Q: The target is the CxxH/CxxC protein of the BA_5709 family, from Bacillaceae: MKYLIDHKQKLIHKTAYAGDACRFNETPLEEREVSHSKDDIDTLIKTKGYMVCENCYHSNSFIVK

The starting nanobody is: QVQLVETGGGSVQAGDSLTLSCAASERTSIIIVMGWYRQVPGKEREPVAALFMRSGRTNYADSVEGRFTISRDNAKNTMYLRMSSLKPEDTAVYYCAALALVDVDDPYLYWGQGTQVTVSS

In silico complex, binder last:
């Protein structure tokens, strides 16, 4: 699984699901990185205040519209 | 794991208001979205309202938009559904639900036990 880390927004995207609505291109390239390490991502979320992108992580599981 | 407890259900007359509450206990999970579903016997659960925890964005089913309001109190880790202008067709078991991460790859949808709302004409 590939992850796109947005260090400016402290957001995690899944590269397979990332699109224009994610707006990750607005973050400078030096503040974005790709990772394949699930453990590193989980650590960022649990200890560094990172969140997941609502668009990438199927927040639409609550499909109201 | 996330545990969800609903309160506030009951019987009311058409036109009345009722507020449901959902208290969430967080342990090792980050909650992404919380919301409400409802179920009439013999039918599938249907989504009612959702609150996205990072953005604060809300979504509502068309049948309840303008009448129901989802909100939260971060200090109490509690979500609310304020239901106004209730109709007999709002009668259902209402379930609090939460989409939460156990790890970055596996969001799980957690459910409360449900609370009955009955609206008489």
């Amino acid at each position: 699984m590939k992850y796109l880390i947005d260090h400016k927004q402290k957001l995690i995207h899944k590269t397979a699901y990332a699109g224009d609505a994610c707006r990750f291109n607005e973050t400078p390239l030096e503040e974005r990185e790709v990772s394949h390490s699930k453990d590193d991502i989980d650590t960022l979320i649990k200890t560094k205040g990172y969140m997941v992108c609502e668009n990438c992580y199927h927040s639409n599981s609550f499909i109201v519209k | 794991q996330v545990q969800l407890v609903e309160t506030g259900g009951g019987s009311v007359q058409a036109g009345d208001s009722l507020t449901l509450s959902c208290a969430a206990s967080e342990r090792t999970s980050i909650i992404i979205v919380m919301g409400w579903y409802r179920q009439v016997p013999g039918k599938e659960r249907e989504p009612v309202a959702a609150l996205f925890m990072r953005s604060g964005r809300t979504n509502y089913a068309d049948s309840v938009e303008g009448r129901f309001t989802i909100s939260r109190d971060n200090a109490k880790n509690t979500m609310y559904l304020r239901m106004s202008s209730l109709k007999p067709e709002d009668t259902a078991v209402y379930y609090c639900a939460a989409l939460a991460l156990v790890d970055v790859d596996d969001p799980y949808l957690y459910w409360g036990q449900g609370t009955q709302v009955t609206v008489s004409s």

Where do they meet?

A: On a target surface that includes helical Lys38, Asp42, Ile45 and Phe62, strand residues Tyr3, Leu11 and Lys14, and loop residues Met51, Val52, Glu54 and Tyr57. Numbering is sequential along each chain, with no antibody scheme. All structures and binding outcomes here are computed, not measured. Each variant changes the template, meaning the best nanobody so far.

Q: Ser29, in the nanobody's CDR1, has no steady target contact. Does S29N tend to improve or spoil predicted binding?

A: It tends to improve it, and this variant becomes the template. Asn29 hydrogen-bonds to the backbone of the target's Ile45, probably because its amide reaches farther than serine's hydroxyl. The nanobody's Tyr37 also shifts its hydrogen bond from the target's Ser61 backbone to that of Phe62.

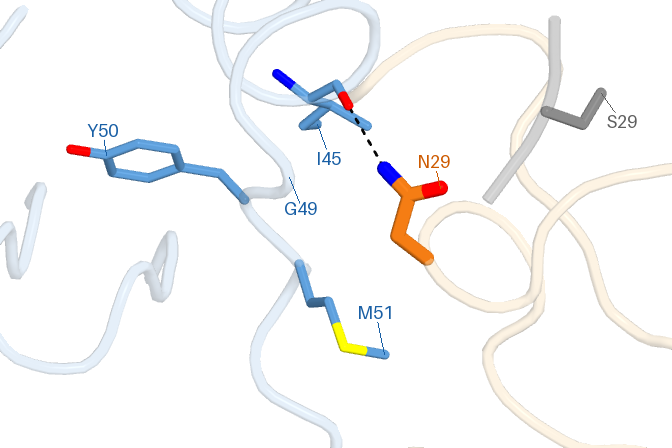
S29N near the target's Ile45 and Tyr50, with the old binder overlaid on the new pose, the old side chain gray, the new one orange and target residues blue. The close-ups each come from a single predicted structure, whose polar contacts are dashed; the text follows the consensus of the predictions, so the two can differ.

Q: Pro107, in CDR3, also lacks a steady contact. Is the P107L variant a stronger or weaker predicted binder?

A: Neither; it is modelled to bind about equally, so the template stays. Leu107 rests against the target's Tyr57, but CDR2 loses backbone hydrogen bonds to the target's Glu54, which may offset the gain.

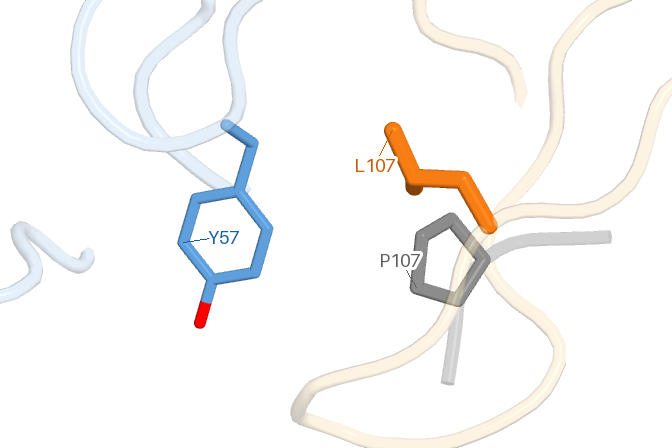
P107L beside the target's Tyr57.

Q: Gly35 in CDR1 grazes the target's Ile63. Val104 in CDR3 sits against Tyr3, Ile41, Asp42 and Ile45, with backbone hydrogen bonds to Asp42 and Tyr57. What is your verdict on G35D with V104S?

A: A large predicted hindrance, leaving no reliable pose. Serine may be too small and polar for valine's place, or aspartate may not fit where glycine was. Either could be responsible.

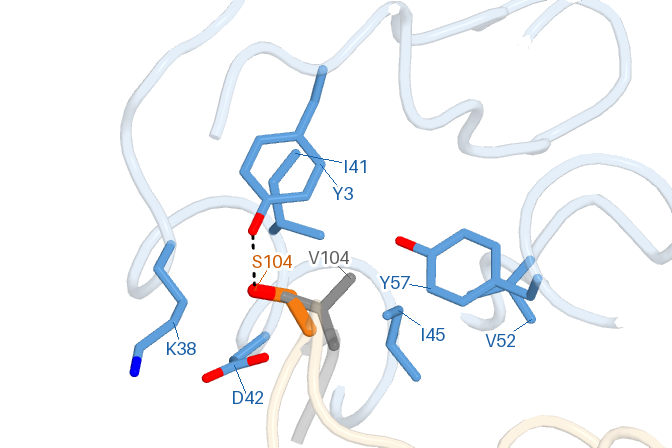
V104S among the target's Tyr3, Ile41, Asp42 and Ile45.

Q: Leu109 in CDR3 only brushes the target's Phe62. Does L109P improve or spoil binding?

A: It is predicted to do neither, and is not kept. Pro109 lies more fully against Phe62, apparently too small a gain to matter.

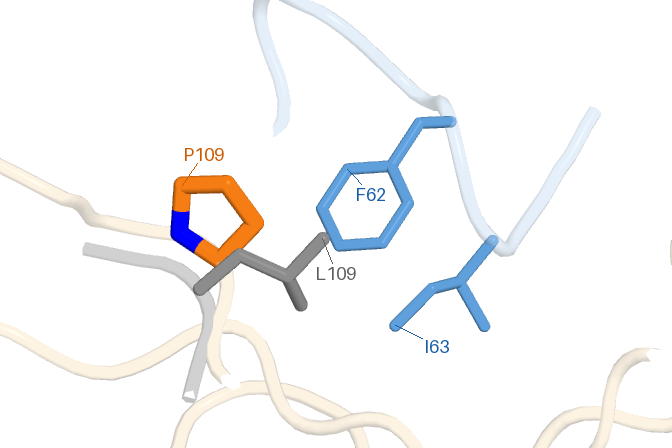
L109P near the target's Phe62 and Ile63.

Q: Leu99 in CDR3 packs against the target's Ser59 and Phe62. Does L99M make a stronger binder or a weaker one?

A: A weaker one, by prediction. Met99 only skims Ser61 and Phe62, and the nanobody's Asn29 and Tyr37 lose their hydrogen bonds to the target's backbone. Branched leucine probably seats the binder better than flexible methionine.

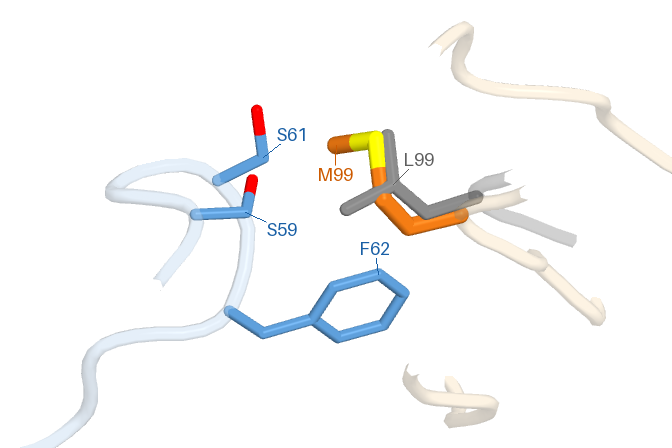
L99M beside the target's Ser59, Ser61 and Phe62.

Q: Asp103 in CDR3 forms a salt bridge with the target's Lys38 but lies near its like-charged Asp42. Is D103K a help or a hindrance?

A: A severe hindrance in the model, with no dependable pose. Lysine might have suited Asp42, but it likely trades attraction to Lys38 for repulsion.

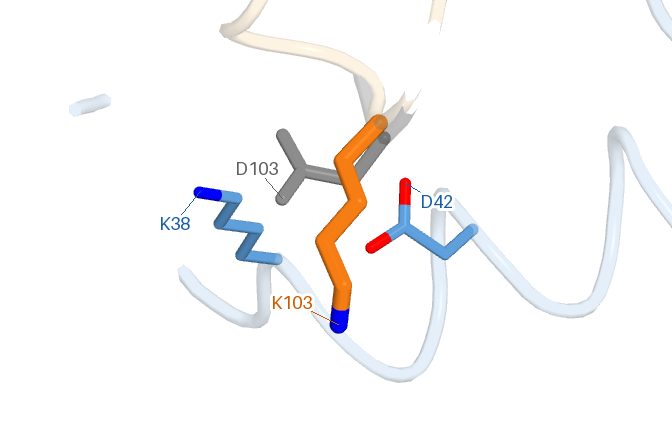
D103K near the target's Lys38 and Asp42.

Q: In CDR3, Ala97 grazes the target's Ile63 and Leu109 its Phe62, while Pro107 and Tyr108 have no steady partner. Do A97V, P107L, Y108E and L109P together improve or spoil binding?

A: They are predicted to improve it, and all enter the template. Val97 and Pro109 pack against Phe62, Leu107 meets Tyr57, and Glu108 makes no lasting contact. Fuller cover of those aromatic rings may help. P107L and L109P were each neutral alone, so the gain may come from the other changes or from the combination.

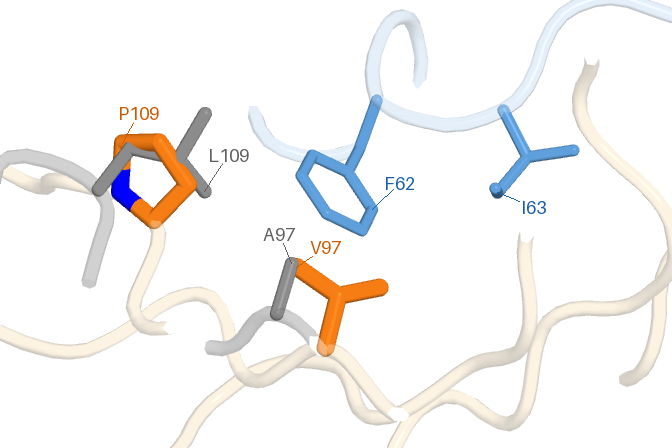
A97V and L109P by the target's Phe62 and Ile63.

Q: The template's Asn29 now hydrogen-bonds to the backbone of the target's Ile45 and Tyr50. Is N29T stronger or weaker?

A: Its predicted binding is weaker. Thr29 holds no steady contact, and the nanobody's Arg54 lets go of the target's Gln9. Threonine is polar, but probably too short to replace the amide.

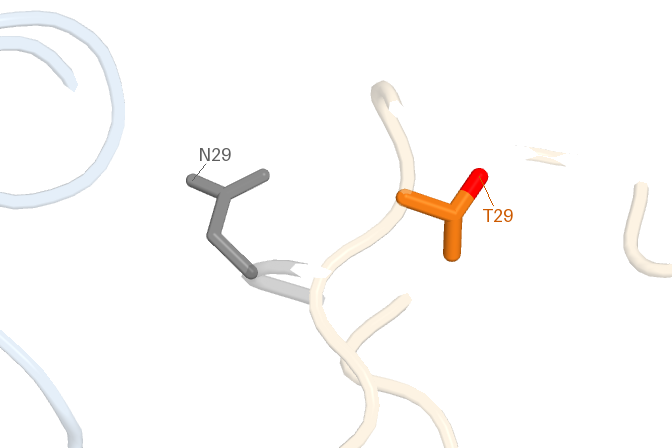
N29T, with the old binder overlaid on the new pose and no target residue close enough to draw.

Q: What is your verdict on N29F with V104Y? Asn29 has those backbone bonds, and Val104 touches the target's Tyr3, Lys38, Ile41 and Asp42.

A: A predicted hindrance. Phe29 finds no partner. Tyr104 packs against Ile41, Asp42 and Ile45 and hydrogen-bonds to Asp42, but leaves Tyr3 and Lys38. Losing the amide could explain the drop, so tyrosine's own effect is unclear.

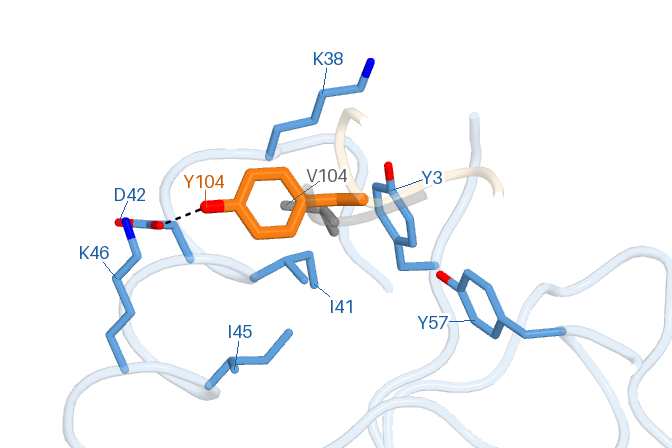
V104Y among the target's Tyr3, Ile41, Asp42 and Ile45.

Q: Do N29I, I32V, R54L and L99F improve or spoil binding? Besides Asn29's backbone bonds, these involve Ile32 on the target's Val52 and Glu54, and Leu99 on Ser59 and Phe62. Arg54, in CDR2, bonds to the target's Gln9 and lies against Leu11 and Met51.

A: They are expected to spoil it. Ile29 loses contact, while Val32 keeps the same partners. Leu54 packs against Met51 and Glu54 and gains a backbone bond to Glu54, and Phe99 shifts to Ser61 and Phe62. Positions 29 and 99 are plausible culprits, since changing either alone has hurt.

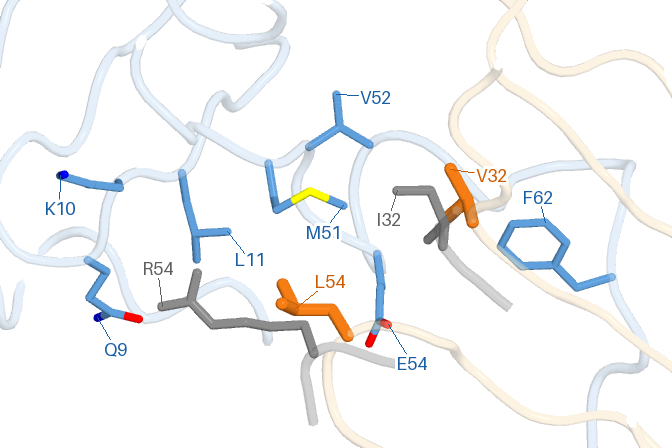
R54L and I32V near the target's Leu11, Met51, Val52 and Glu54.

Q: Is a variant with N29V, V33I, F52N and L99Y stronger or weaker? Asn29 and Leu99 start as before. The nanobody's Val33 touches the target's Phe62, and its Phe52 lies against Glu54, Ser59 and Asn60.

A: Far weaker, in the prediction. Val29 has no steady contact and Asn52 hardly reaches Glu54. Ile33 touches Ser59 and Phe62, and Tyr99 keeps only Phe62. Removing the broad ring at 52 may compound the other losses, though it is not tested alone.

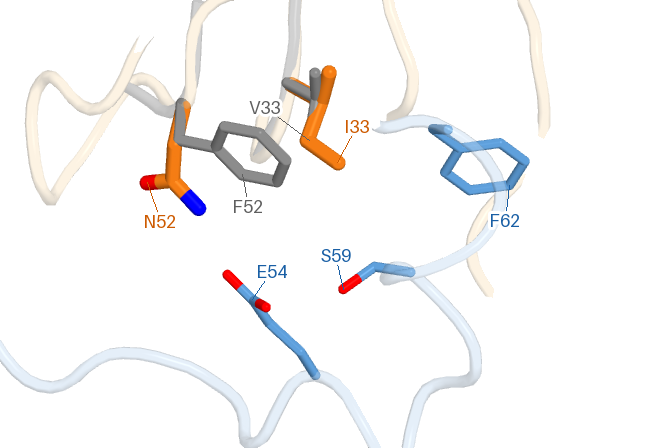
F52N and V33I near the target's Glu54, Ser59 and Phe62, with the old binder overlaid on the new pose.

Q: N29S and R54S replace the backbone-binding amide and the arginine that spans the target's Gln9, Leu11 and Met51. Help or hindrance?

A: A hindrance, as computed. Ser29 makes no steady contact and Ser54 keeps only Met51. The nanobody's Ser55 regains a backbone bond to the target's Glu54, but that seems not to compensate.

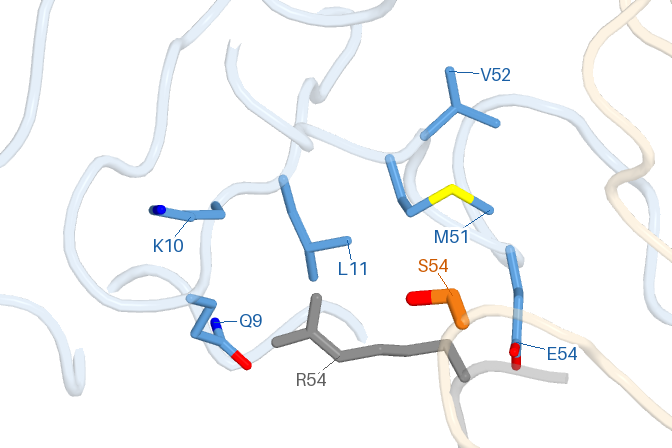
R54S near the target's Gln9, Leu11 and Met51.

Q: Ile31 in CDR1 brushes the target's Met51. Asp105 in CDR3 hydrogen-bonds to Tyr3, holds Lys14 through a backbone bond and forms a salt bridge with Lys38. Do I31F and D105M improve or spoil binding?

A: They spoil predicted binding badly, and no trustworthy pose emerges. Methionine cannot stand in for a carboxylate among these polar partners, which is a likely cause, although the bulkier Phe31 may contribute.

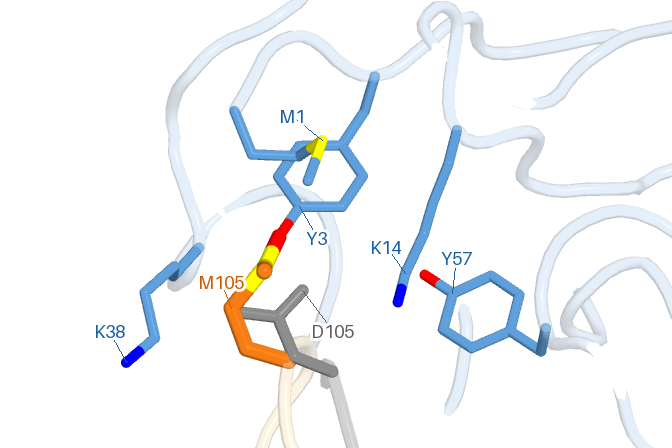
D105M among the target's Tyr3, Lys14 and Lys38.

Q: In CDR3, Leu101 nestles against the target's Ile45, Val52 and Tyr57, and Leu107 against Tyr57. Do L101K and L107M give a stronger or weaker binder?

A: A much weaker predicted binder. Lys101 forms a salt bridge with Asp42 and still touches Ile45, but abandons Val52 and Tyr57. Met107 stays on Tyr57. The new charge pair probably cannot repay the lost hydrophobic packing.

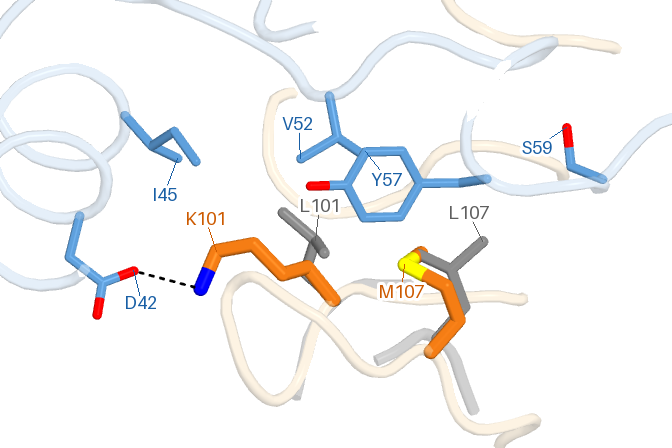
L101K and L107M near the target's Asp42, Ile45, Val52 and Tyr57.

Q: What is your verdict on N29W, which puts a large ring in place of the amide bonded to the target's Ile45 and Tyr50?

A: A predicted hindrance. Trp29 settles on nothing, and the nanobody's Ile32 and Arg54 lose contact with the target's Glu54 and Gln9, respectively. Bulk seems no substitute for well-placed hydrogen bonds.

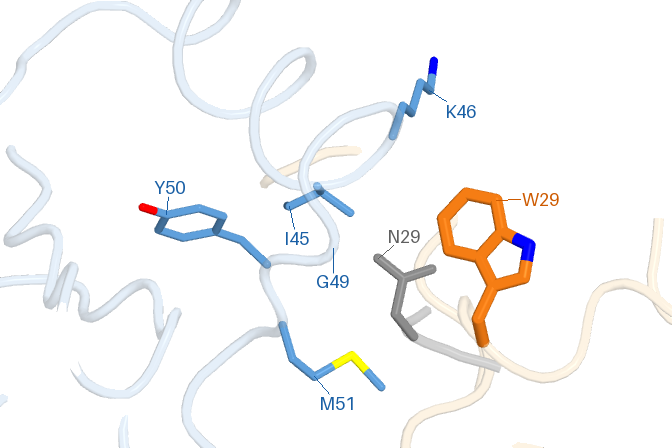
N29W near the target's Ile45, Tyr50 and Met51.

Q: The template's Arg54 touches the target's Gln9, Leu11 and Met51, while its Asp103 no longer has a steady partner. Do R54V and D103T improve or spoil binding?

A: They improve it in the model, and both join the template. Val54 gives up Gln9 but packs against Leu11, Met51 and Glu54, and both it and the nanobody's Ser55 make backbone hydrogen bonds to Glu54. Thr103 has no steady contact. Valine may seat CDR2 more closely, or removing a charge near the target's Asp42 may help. Leu54 made similar bonds in a weaker variant, but that one also lacked Asn29 and Leu99.

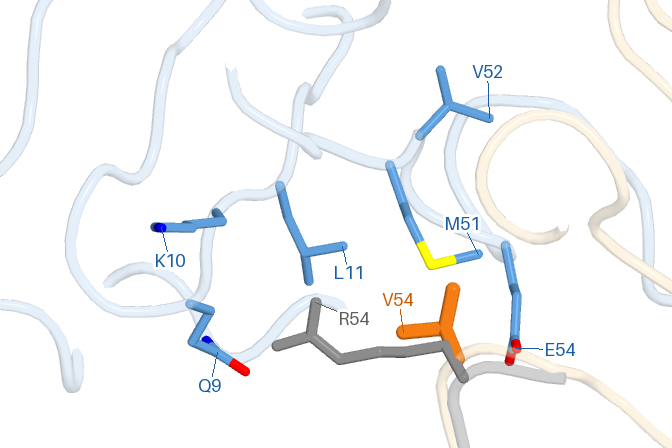
R54V beside the target's Leu11, Met51 and Glu54.

Q: Is a variant with I32L, V33T, S55T and L99E stronger or weaker? Ile32 touches the target's Val52 and Glu54, Val33 its Phe62, and Leu99 its Ser59 and Phe62, while Ser55 hydrogen-bonds to Glu54.

A: Weaker, by prediction. Leu32 keeps only Val52, Thr33 stays on Phe62, and Thr55 still bonds to Glu54 but loses the backbone link. Glu99 trades packing on Phe62 for hydrogen bonds to Ser59 and Ser61. That may be a poor exchange, though no change is isolated.

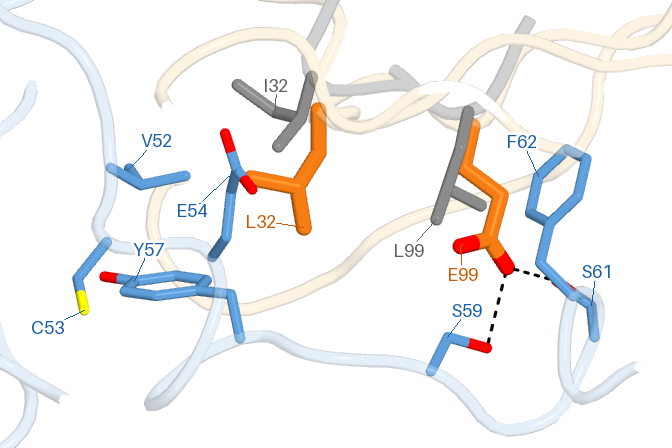
I32L and L99E near the target's Val52, Glu54, Ser59 and Phe62.

Q: Which design comes out best?

A: The one carrying S29N, R54V, A97V, D103T, P107L, Y108E and L109P. It is predicted to bind far better than the start, with moderate confidence in its interface.

Its sequence is: QVQLVETGGGSVQAGDSLTLSCAASERTNIIIVMGWYRQVPGKEREPVAALFMVSGRTNYADSVEGRFTISRDNAKNTMYLRMSSLKPEDTAVYYCVALALVTVDDLEPYWGQGTQVTVSS

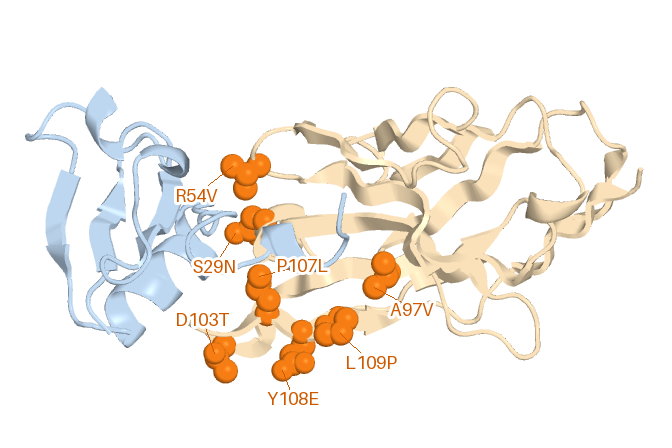
The whole final complex, with the target pale blue, the binder pale orange and side chains that differ from the start as orange spheres.

Q: What does this target want from a binder?

A: The predictions favor hydrophobic packing held in place by specific polar contacts. The clearest preferences are asparagine at binder position 29, bonding to the backbone of the target's Ile45 and Tyr50, and leucine at 99, against its Phe62. Every variant giving up either fares worse.

With less certainty, because these changes came in groups, they favor nonpolar binder side chains over the target's hydrophobic surfaces: Val33 and Val97 on Phe62, Leu101 on Ile45, Val52 and Tyr57, Leu107 on Tyr57, and Val104 on Ile41. In CDR2 they favor the ring of Phe52 and a compact Val54, with backbone bonds to the target's Glu54. The binder's Asp105 suits the target's Tyr3, Lys14 and Lys38.

They disfavor lysine at 103, near the target's Lys38, although an acid is not required there. They also warn against putting charges at 99 or 101, where a new hydrogen bond or salt bridge comes at the cost of packing.